Researcher: The target is the redox-sensitive transcriptional activator SoxR from Streptosporangiales, possibly just one domain: MTPDITIGELADRSGVPHSALRFYESQGLIHSRRTAGNQRRYVRATLRRVAFIRAAHHLGIPLSRVGEVLALLPSDGAPTREFWERASQCWSADIDSRIDRLERMRDRFTRCAGCGCLSFDGCALLD

The starting design is a 65-residue minibinder: RTLRELYREFRERIFEEVWELAEAIDDDDDSPETSRRKQRALDRALDRAEIAMSAILAAMVRERR

Where does it sit?

Modeller: Its first helix lies along the target's Leu59, Trp84 and Ile99, with salt bridges to Arg81, Asp96, Asp100 and Glu103. A loop passes the target's Arg44 and Arg48, and the second helix runs from the target's Arg13 past His58 to Arg106. Every structure and outcome here is computed, and none is measured. Each variant is compared with the parent, the best design so far.

Researcher: The binder's Gln39 hydrogen-bonds to the target's Arg13 backbone and Arg54. Does swapping glutamine 39 to phenylalanine help or hurt?

Modeller: It is predicted to help greatly, and becomes the parent. The ring gives up those bonds but reaches the target's Leu47, Val50 and Ala51. Covering that hydrophobic patch probably outweighs the polar losses.

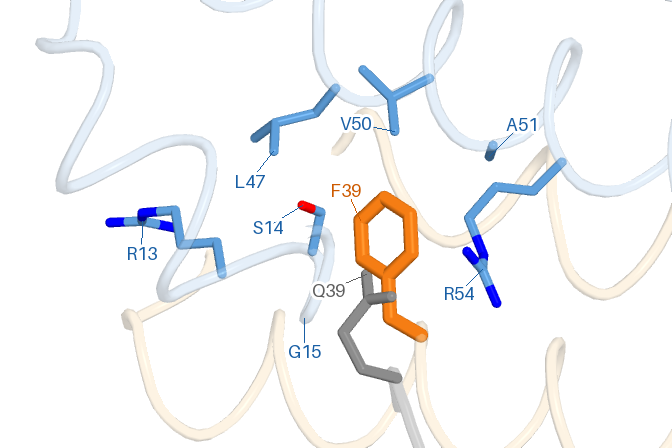
Glutamine 39 to phenylalanine near the target's Leu47, Val50 and Ala51, with the old side chain gray, the new orange and target residues blue. These views use one predicted model apiece and draw its polar contacts as dashes; a bond that most other predictions lack is treated as absent in the text.

Researcher: Ile25 touches the target's Leu47, and Met60 its Ile99. Do isoleucine 25 to tryptophan and methionine 60 to glutamine leave binding intact?

Modeller: No, they impair predicted binding. Trp25 adds contact with the target's Arg48, but Gln60 finds no lasting partner, and salt bridges to the target's Asp96 disappear. Lost hydrophobic contact may matter, though neither swap is isolated.

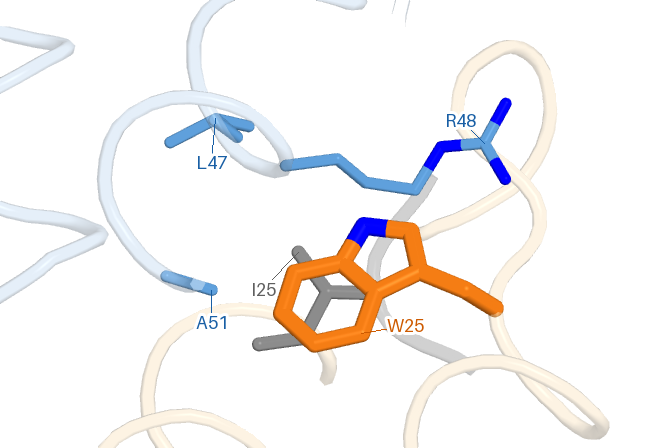
Isoleucine 25 to tryptophan near the target's Leu47 and Arg48, with the old binder overlaid on the new pose.

Researcher: Arg4 pairs with the target's Asp100 and Glu103, while Phe15 and Trp19 flank its Trp84. Are arginine 4 to tyrosine, phenylalanine 15 to arginine and tryptophan 19 to glutamate an improvement?

Modeller: No, a large predicted regression, with no reliable placement of the binder. Charging two hydrophobic positions while removing salt bridges plausibly undermines the first helix's grip.

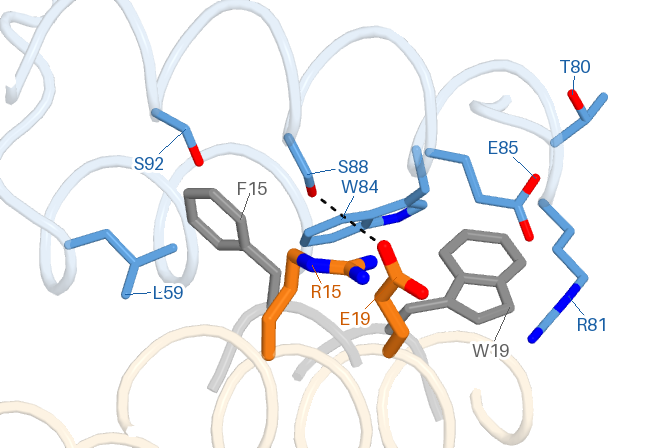
Tryptophan 19 to glutamate and phenylalanine 15 to arginine near the target's Leu59, Arg81 and Trp84.

Researcher: Asp28 hydrogen-bonds to the target's Thr2 and Arg44. Val61 grazes its Arg106, which Glu63 pairs with. What should aspartate 28 to isoleucine, valine 61 to glutamate and glutamate 63 to glycine do?

Modeller: They are expected to diminish binding. Ile28 only brushes the target's Arg44, and the other two make no stable contact. Polar links are lost without replacement, a likely cost.

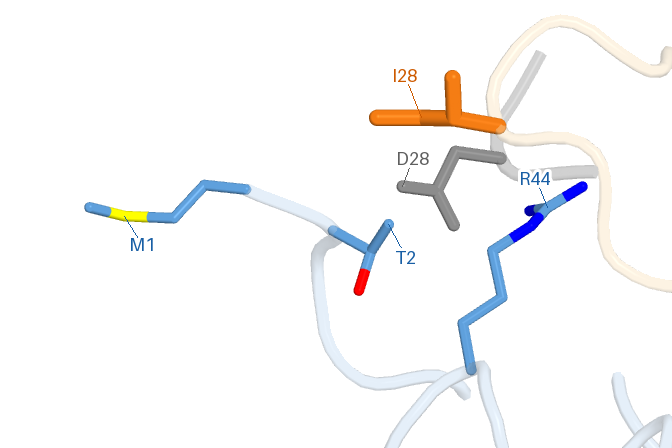
Aspartate 28 to isoleucine near the target's Thr2 and Arg44.

Researcher: Arg36 forms a salt bridge with the target's Asp12. Does arginine 36 to asparagine, with valine 61 to alanine at that light Arg106 contact, help or hurt?

Modeller: The pair hurts in the prediction. Asn36 hydrogen-bonds to the target's backbone at Asp12 and Arg13, while Ala61 loses touch. These contacts don't reveal which swap is responsible.

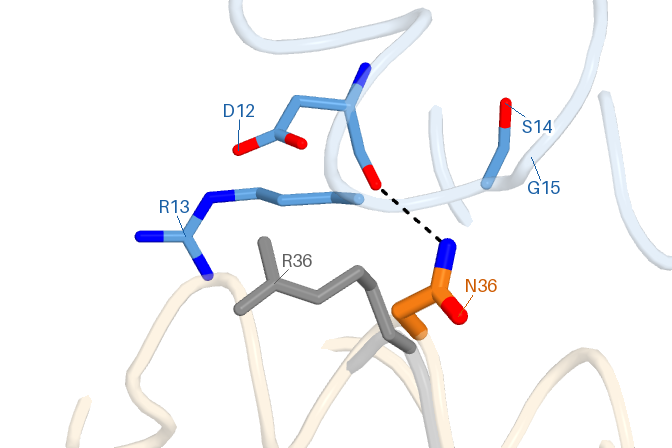
Arginine 36 to asparagine near the target's Asp12 and Arg13.

Researcher: Leu57 rests against the target's Ile99. Does binding survive leucine 57 to asparagine intact?

Modeller: No, predicted binding weakens. Asn57 holds no contact, the binder shifts, and its Phe15 leaves the target's Trp84. A polar amide probably cannot replace leucine against a hydrophobic partner.

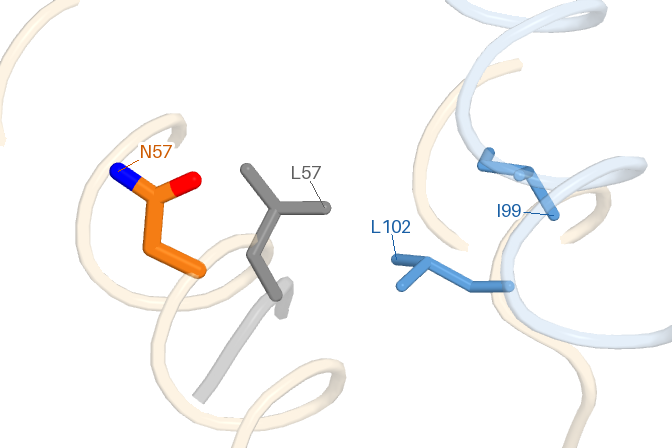
Leucine 57 to asparagine near the target's Ile99 and Leu102.

Researcher: The loop's Asp27 makes a backbone hydrogen bond with the target's Arg44. Is aspartate 27 to proline an improvement?

Modeller: Yes, a predicted improvement, and the new parent. Pro27 keeps that bond and nestles against the target's Arg44, Ala45, Leu47 and Arg48. Its ring adds nonpolar contact and may stiffen the loop.

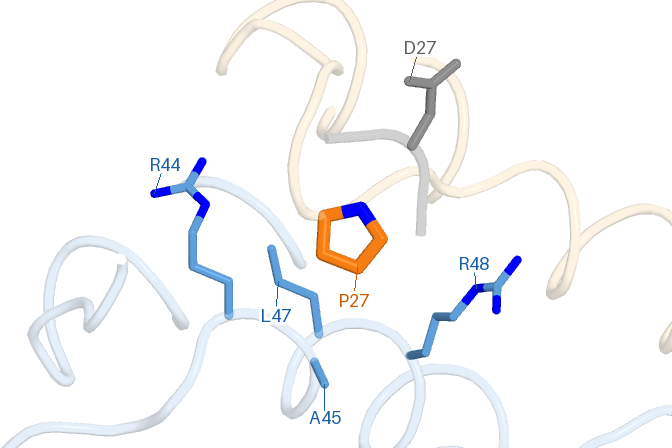
Aspartate 27 to proline near the target's Arg44, Leu47 and Arg48, with the old binder overlaid on the new pose.

Researcher: Met60 meets the target's Ile99 and Arg106, and Val61 still just skims Arg106. What is expected from methionine 60 to isoleucine with valine 61 to leucine?

Modeller: They are expected to enhance binding, and both carry forward. Ile60 lies against the target's Glu103, and Leu61 reaches its Leu102 and Glu103. The helix end seems better seated, with the credit belonging to the pair.

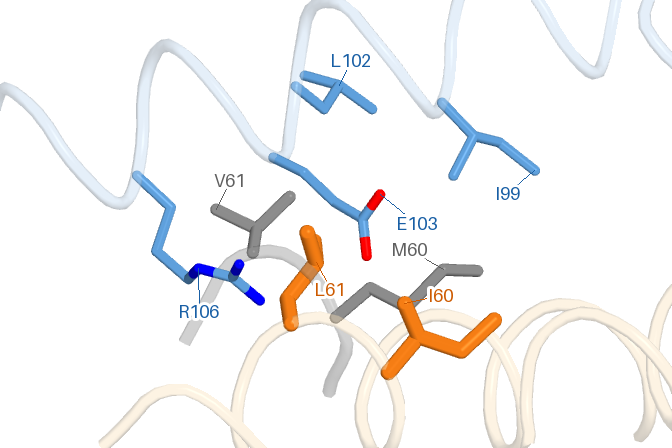
Methionine 60 to isoleucine and valine 61 to leucine near the target's Leu102, Glu103 and Arg106.

Researcher: Phe15 contacts the target's Leu59, Trp84, Ser88 and Trp91, Val18 its Ala55 and Trp84, and Ser35 its Arg13. Do phenylalanine 15 to leucine, valine 18 to methionine and serine 35 to glycine help or hurt?

Modeller: They are predicted to hurt badly. Leu15 no longer reaches the target's Trp91, and Met18 and Gly35 hardly meet their partners. The fit probably loosens in several places, and glycine may also destabilize the helix.

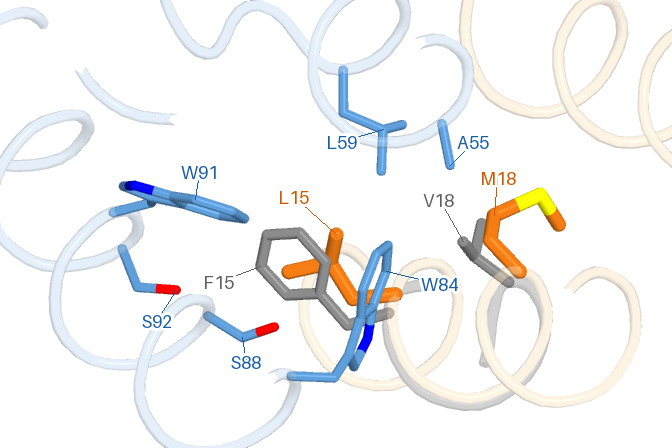
Phenylalanine 15 to leucine and valine 18 to methionine near the target's Ala55, Trp84 and Trp91.

Researcher: Ile56 has no regular partner, and Arg64 sits near the target's like-charged Arg106. Do isoleucine 56 to leucine and arginine 64 to proline leave binding intact?

Modeller: Yes, predicted binding is essentially untouched, so the parent stays. Leu56 makes no lasting contact either, and Pro64 just brushes the target's Arg106 and Asp107.

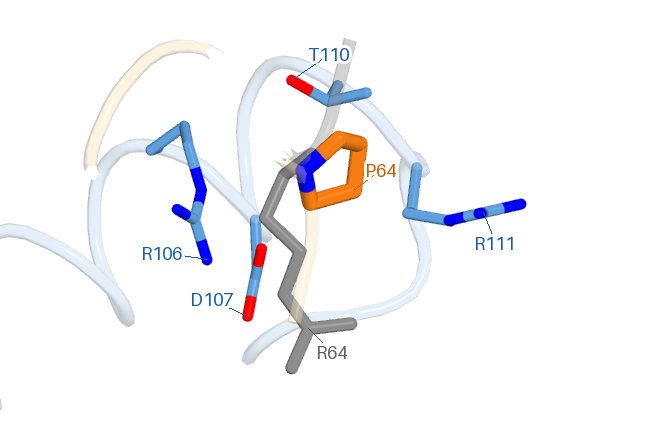
Arginine 64 to proline near the target's Arg106 and Asp107.

Researcher: Is arginine 64 to proline alone, beside the target's Arg106, an improvement?

Modeller: No, predicted binding is neither better nor worse. Proline makes the same faint contacts. The charge repulsion it removes apparently matters little at the binder's tail.

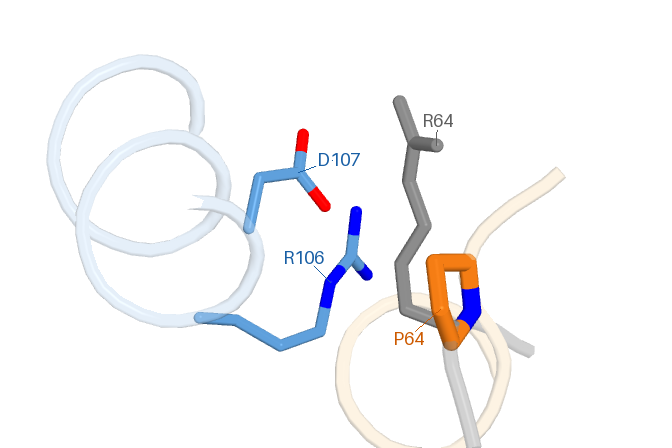
Arginine 64 to proline alone, beside the target's Arg106 and Asp107.

Researcher: Leu46 touches the target's Ala55, His58 and Leu59, while Asp47 and Glu50 hydrogen-bond to that His58. What should leucine 46 to alanine, aspartate 47 to serine and glutamate 50 to histidine do?

Modeller: They are expected to enhance binding greatly, and this becomes the parent. Ala46 still touches the target's His58 and Leu59, and Ser47 keeps the hydrogen bond. His50 bonds to the target's Leu59 backbone and lies against Gly60. Smaller side chains may let the helix settle, but no swap is isolated.

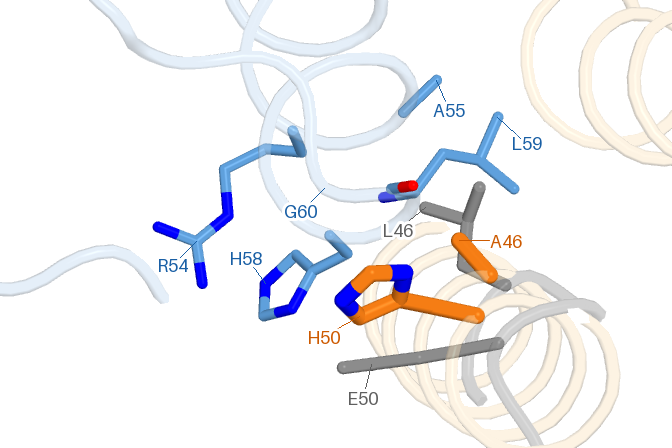
Leucine 46 to alanine and glutamate 50 to histidine near the target's His58, Leu59 and Gly60.

Researcher: Phe15 sits against the target's Leu59 and Ser88, and Arg36 pairs with its Asp12. Do phenylalanine 15 to tyrosine and arginine 36 to aspartate help or hurt?

Modeller: Neither, by prediction, and they are not kept. Tyr15 preserves the ring's contacts. Asp36 loses the salt bridge but retains a backbone bond to the target's Arg13, suggesting the charge is dispensable.

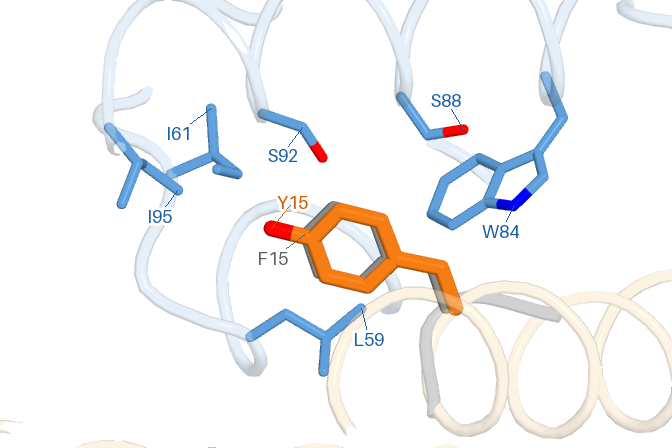
Phenylalanine 15 to tyrosine near the target's Leu59, Trp84 and Ser88.

Researcher: Tyr7 covers the target's Ile95 and Ile99, and Glu23 pairs with its Arg81. Do tyrosine 7 to asparagine and glutamate 23 to phenylalanine leave binding intact?

Modeller: No, they severely impair modelled binding. Asn7 scarcely reaches the target's Ile99, and Phe23 touches its Arg81 without pairing charges. The binder's Glu20 picks up that salt bridge, so the uncovered isoleucines may be the greater loss, though that is uncertain.

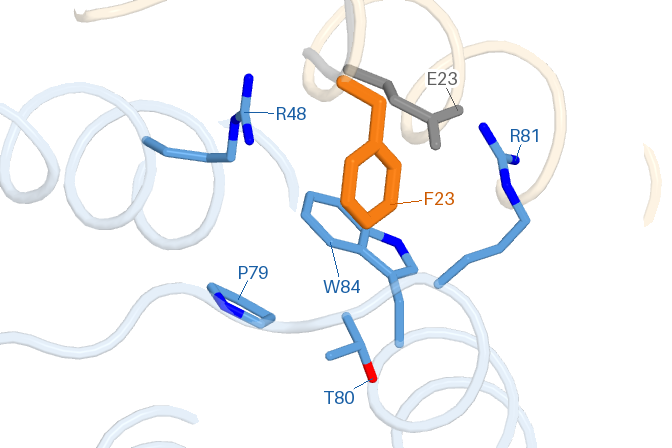
Glutamate 23 to phenylalanine near the target's Arg81.

Researcher: Is arginine 36 to lysine, at the salt bridge with the target's Asp12, an improvement?

Modeller: No, it is predicted to be about equal. Lys36 drops the bridge, keeps the backbone bond to the target's Arg13 and touches its Gly15. Again the bridge looks optional.

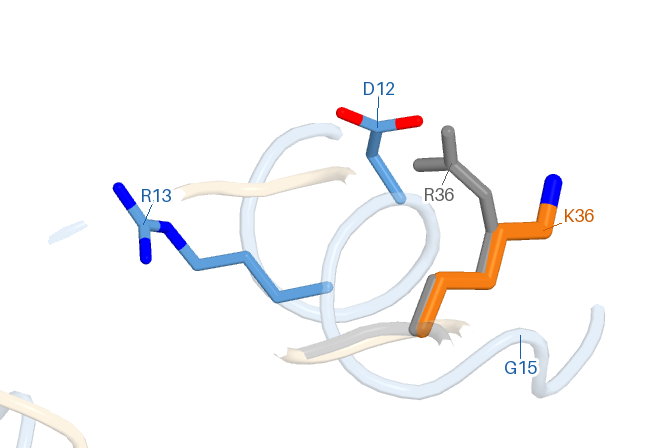
Arginine 36 to lysine near the target's Asp12, Arg13 and Gly15.

Researcher: Asp26 only grazes the target's Arg48. What is the expected effect of aspartate 26 to serine?

Modeller: Essentially none is expected, and the parent stays. Ser26 grazes the same arginine, so there is probably little to lose.

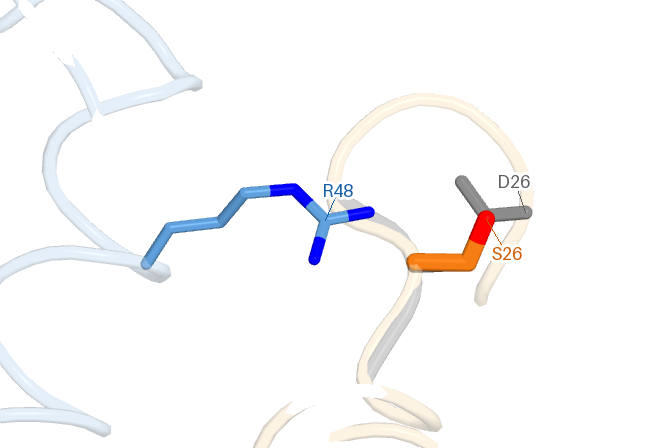
Aspartate 26 to serine near the target's Arg48.

Researcher: Glu23 pairs with the target's Arg81, and Glu63 has a backbone bond with its Arg106. Do glutamate 23 to aspartate and glutamate 63 to aspartate help or hurt?

Modeller: They hurt predicted binding. Asp23 switches to the target's Arg48, Asp63 nearly loses contact, and the binder's Trp19 leaves the target's Phe52 and Pro79. The charges are unchanged, so reach may matter.

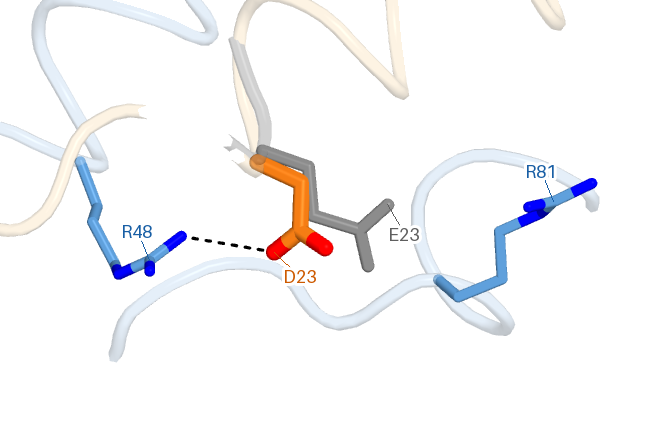
Glutamate 23 to aspartate near the target's Arg48 and Arg81.

Researcher: Ser35 hydrogen-bonds to the target's Arg13 backbone. Does serine 35 to glutamine leave binding intact?

Modeller: No, it impairs predicted binding. Gln35 still bonds to that arginine, but the binder's Asp30 and Arg36 lose their backbone bonds there. The longer side chain probably disturbs a close-fitting network.

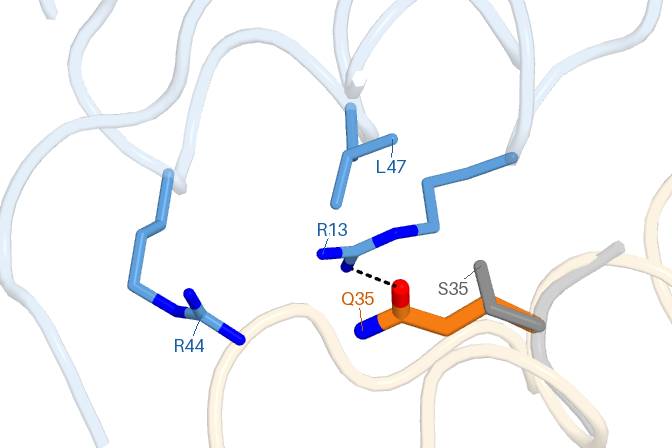
Serine 35 to glutamine near the target's Arg13.

Researcher: Trp19 lies among the target's Phe52, Pro79, Thr80, Arg81 and Trp84. Pro32 touches its Arg13, and Leu61 its Leu102 and Glu103. Are tryptophan 19 to aspartate, proline 32 to histidine and leucine 61 to tyrosine an improvement?

Modeller: No, a large predicted regression. Asp19 pairs with the target's Arg81 but abandons Phe52, Pro79 and Thr80 and sits near the like-charged Glu85. His32 bonds to the target's Glu9 and Asp12, and Tyr61 keeps only Leu102. New polar links probably cannot repay the lost ring, though the swaps come together.

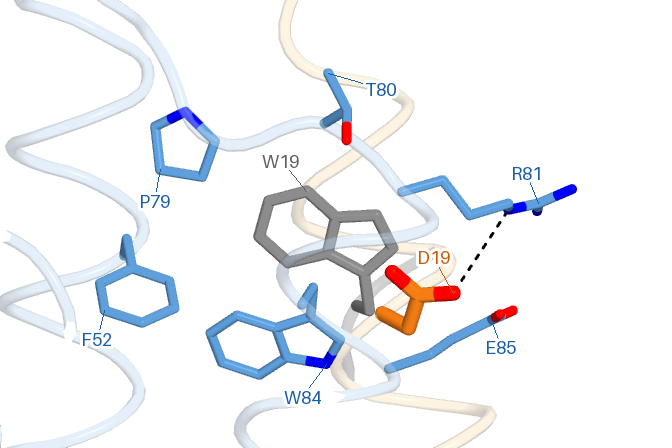
Tryptophan 19 to aspartate near the target's Phe52, Arg81, Trp84 and Glu85.

Researcher: Which design is best overall?

Modeller: The one with Pro27, Phe39, Ala46, Ser47, His50, Ile60 and Leu61. It is predicted to bind far better than the start, with a confidently modelled interface: RTLRELYREFRERIFEEVWELAEAIDPDDDSPETSRRKFRALDRAASRAHIAMSAILAAILRERR

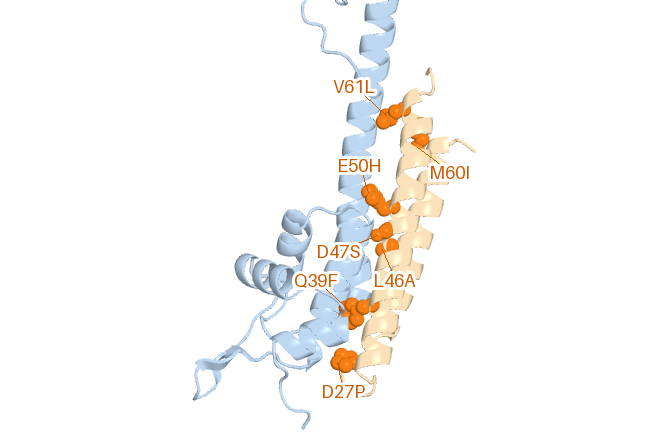
The final complex, with the target pale blue, the binder pale orange and side chains that differ from the start as orange spheres.

Researcher: What does this target want from a binder?

Modeller: The predictions favor hydrophobic contact along both helices. Single swaps support Phe39 on the target's Leu47, Val50 and Ala51, Pro27 beside its Arg44, Leu57 on its Ile99 and a small serine at 35 against its Arg13.

Grouped swaps, less decisively, favor aromatic rings at binder positions 7, 15 and 19, valine at 18, and aliphatic side chains at 60 and 61. They also favor small residues at 46 and 47 with histidine at 50, around the target's His58 and Leu59, and glutamate at 23 facing its Arg81. The binder's Arg4, Arg8 and Arg11 complement the target's acidic Asp96, Asp100 and Glu103, while binder positions 26, 36 and 64 tolerate some change.

The predictions argue against crowding position 35, putting an acid at 19, or trading the binder's hydrophobic contacts for polar side chains.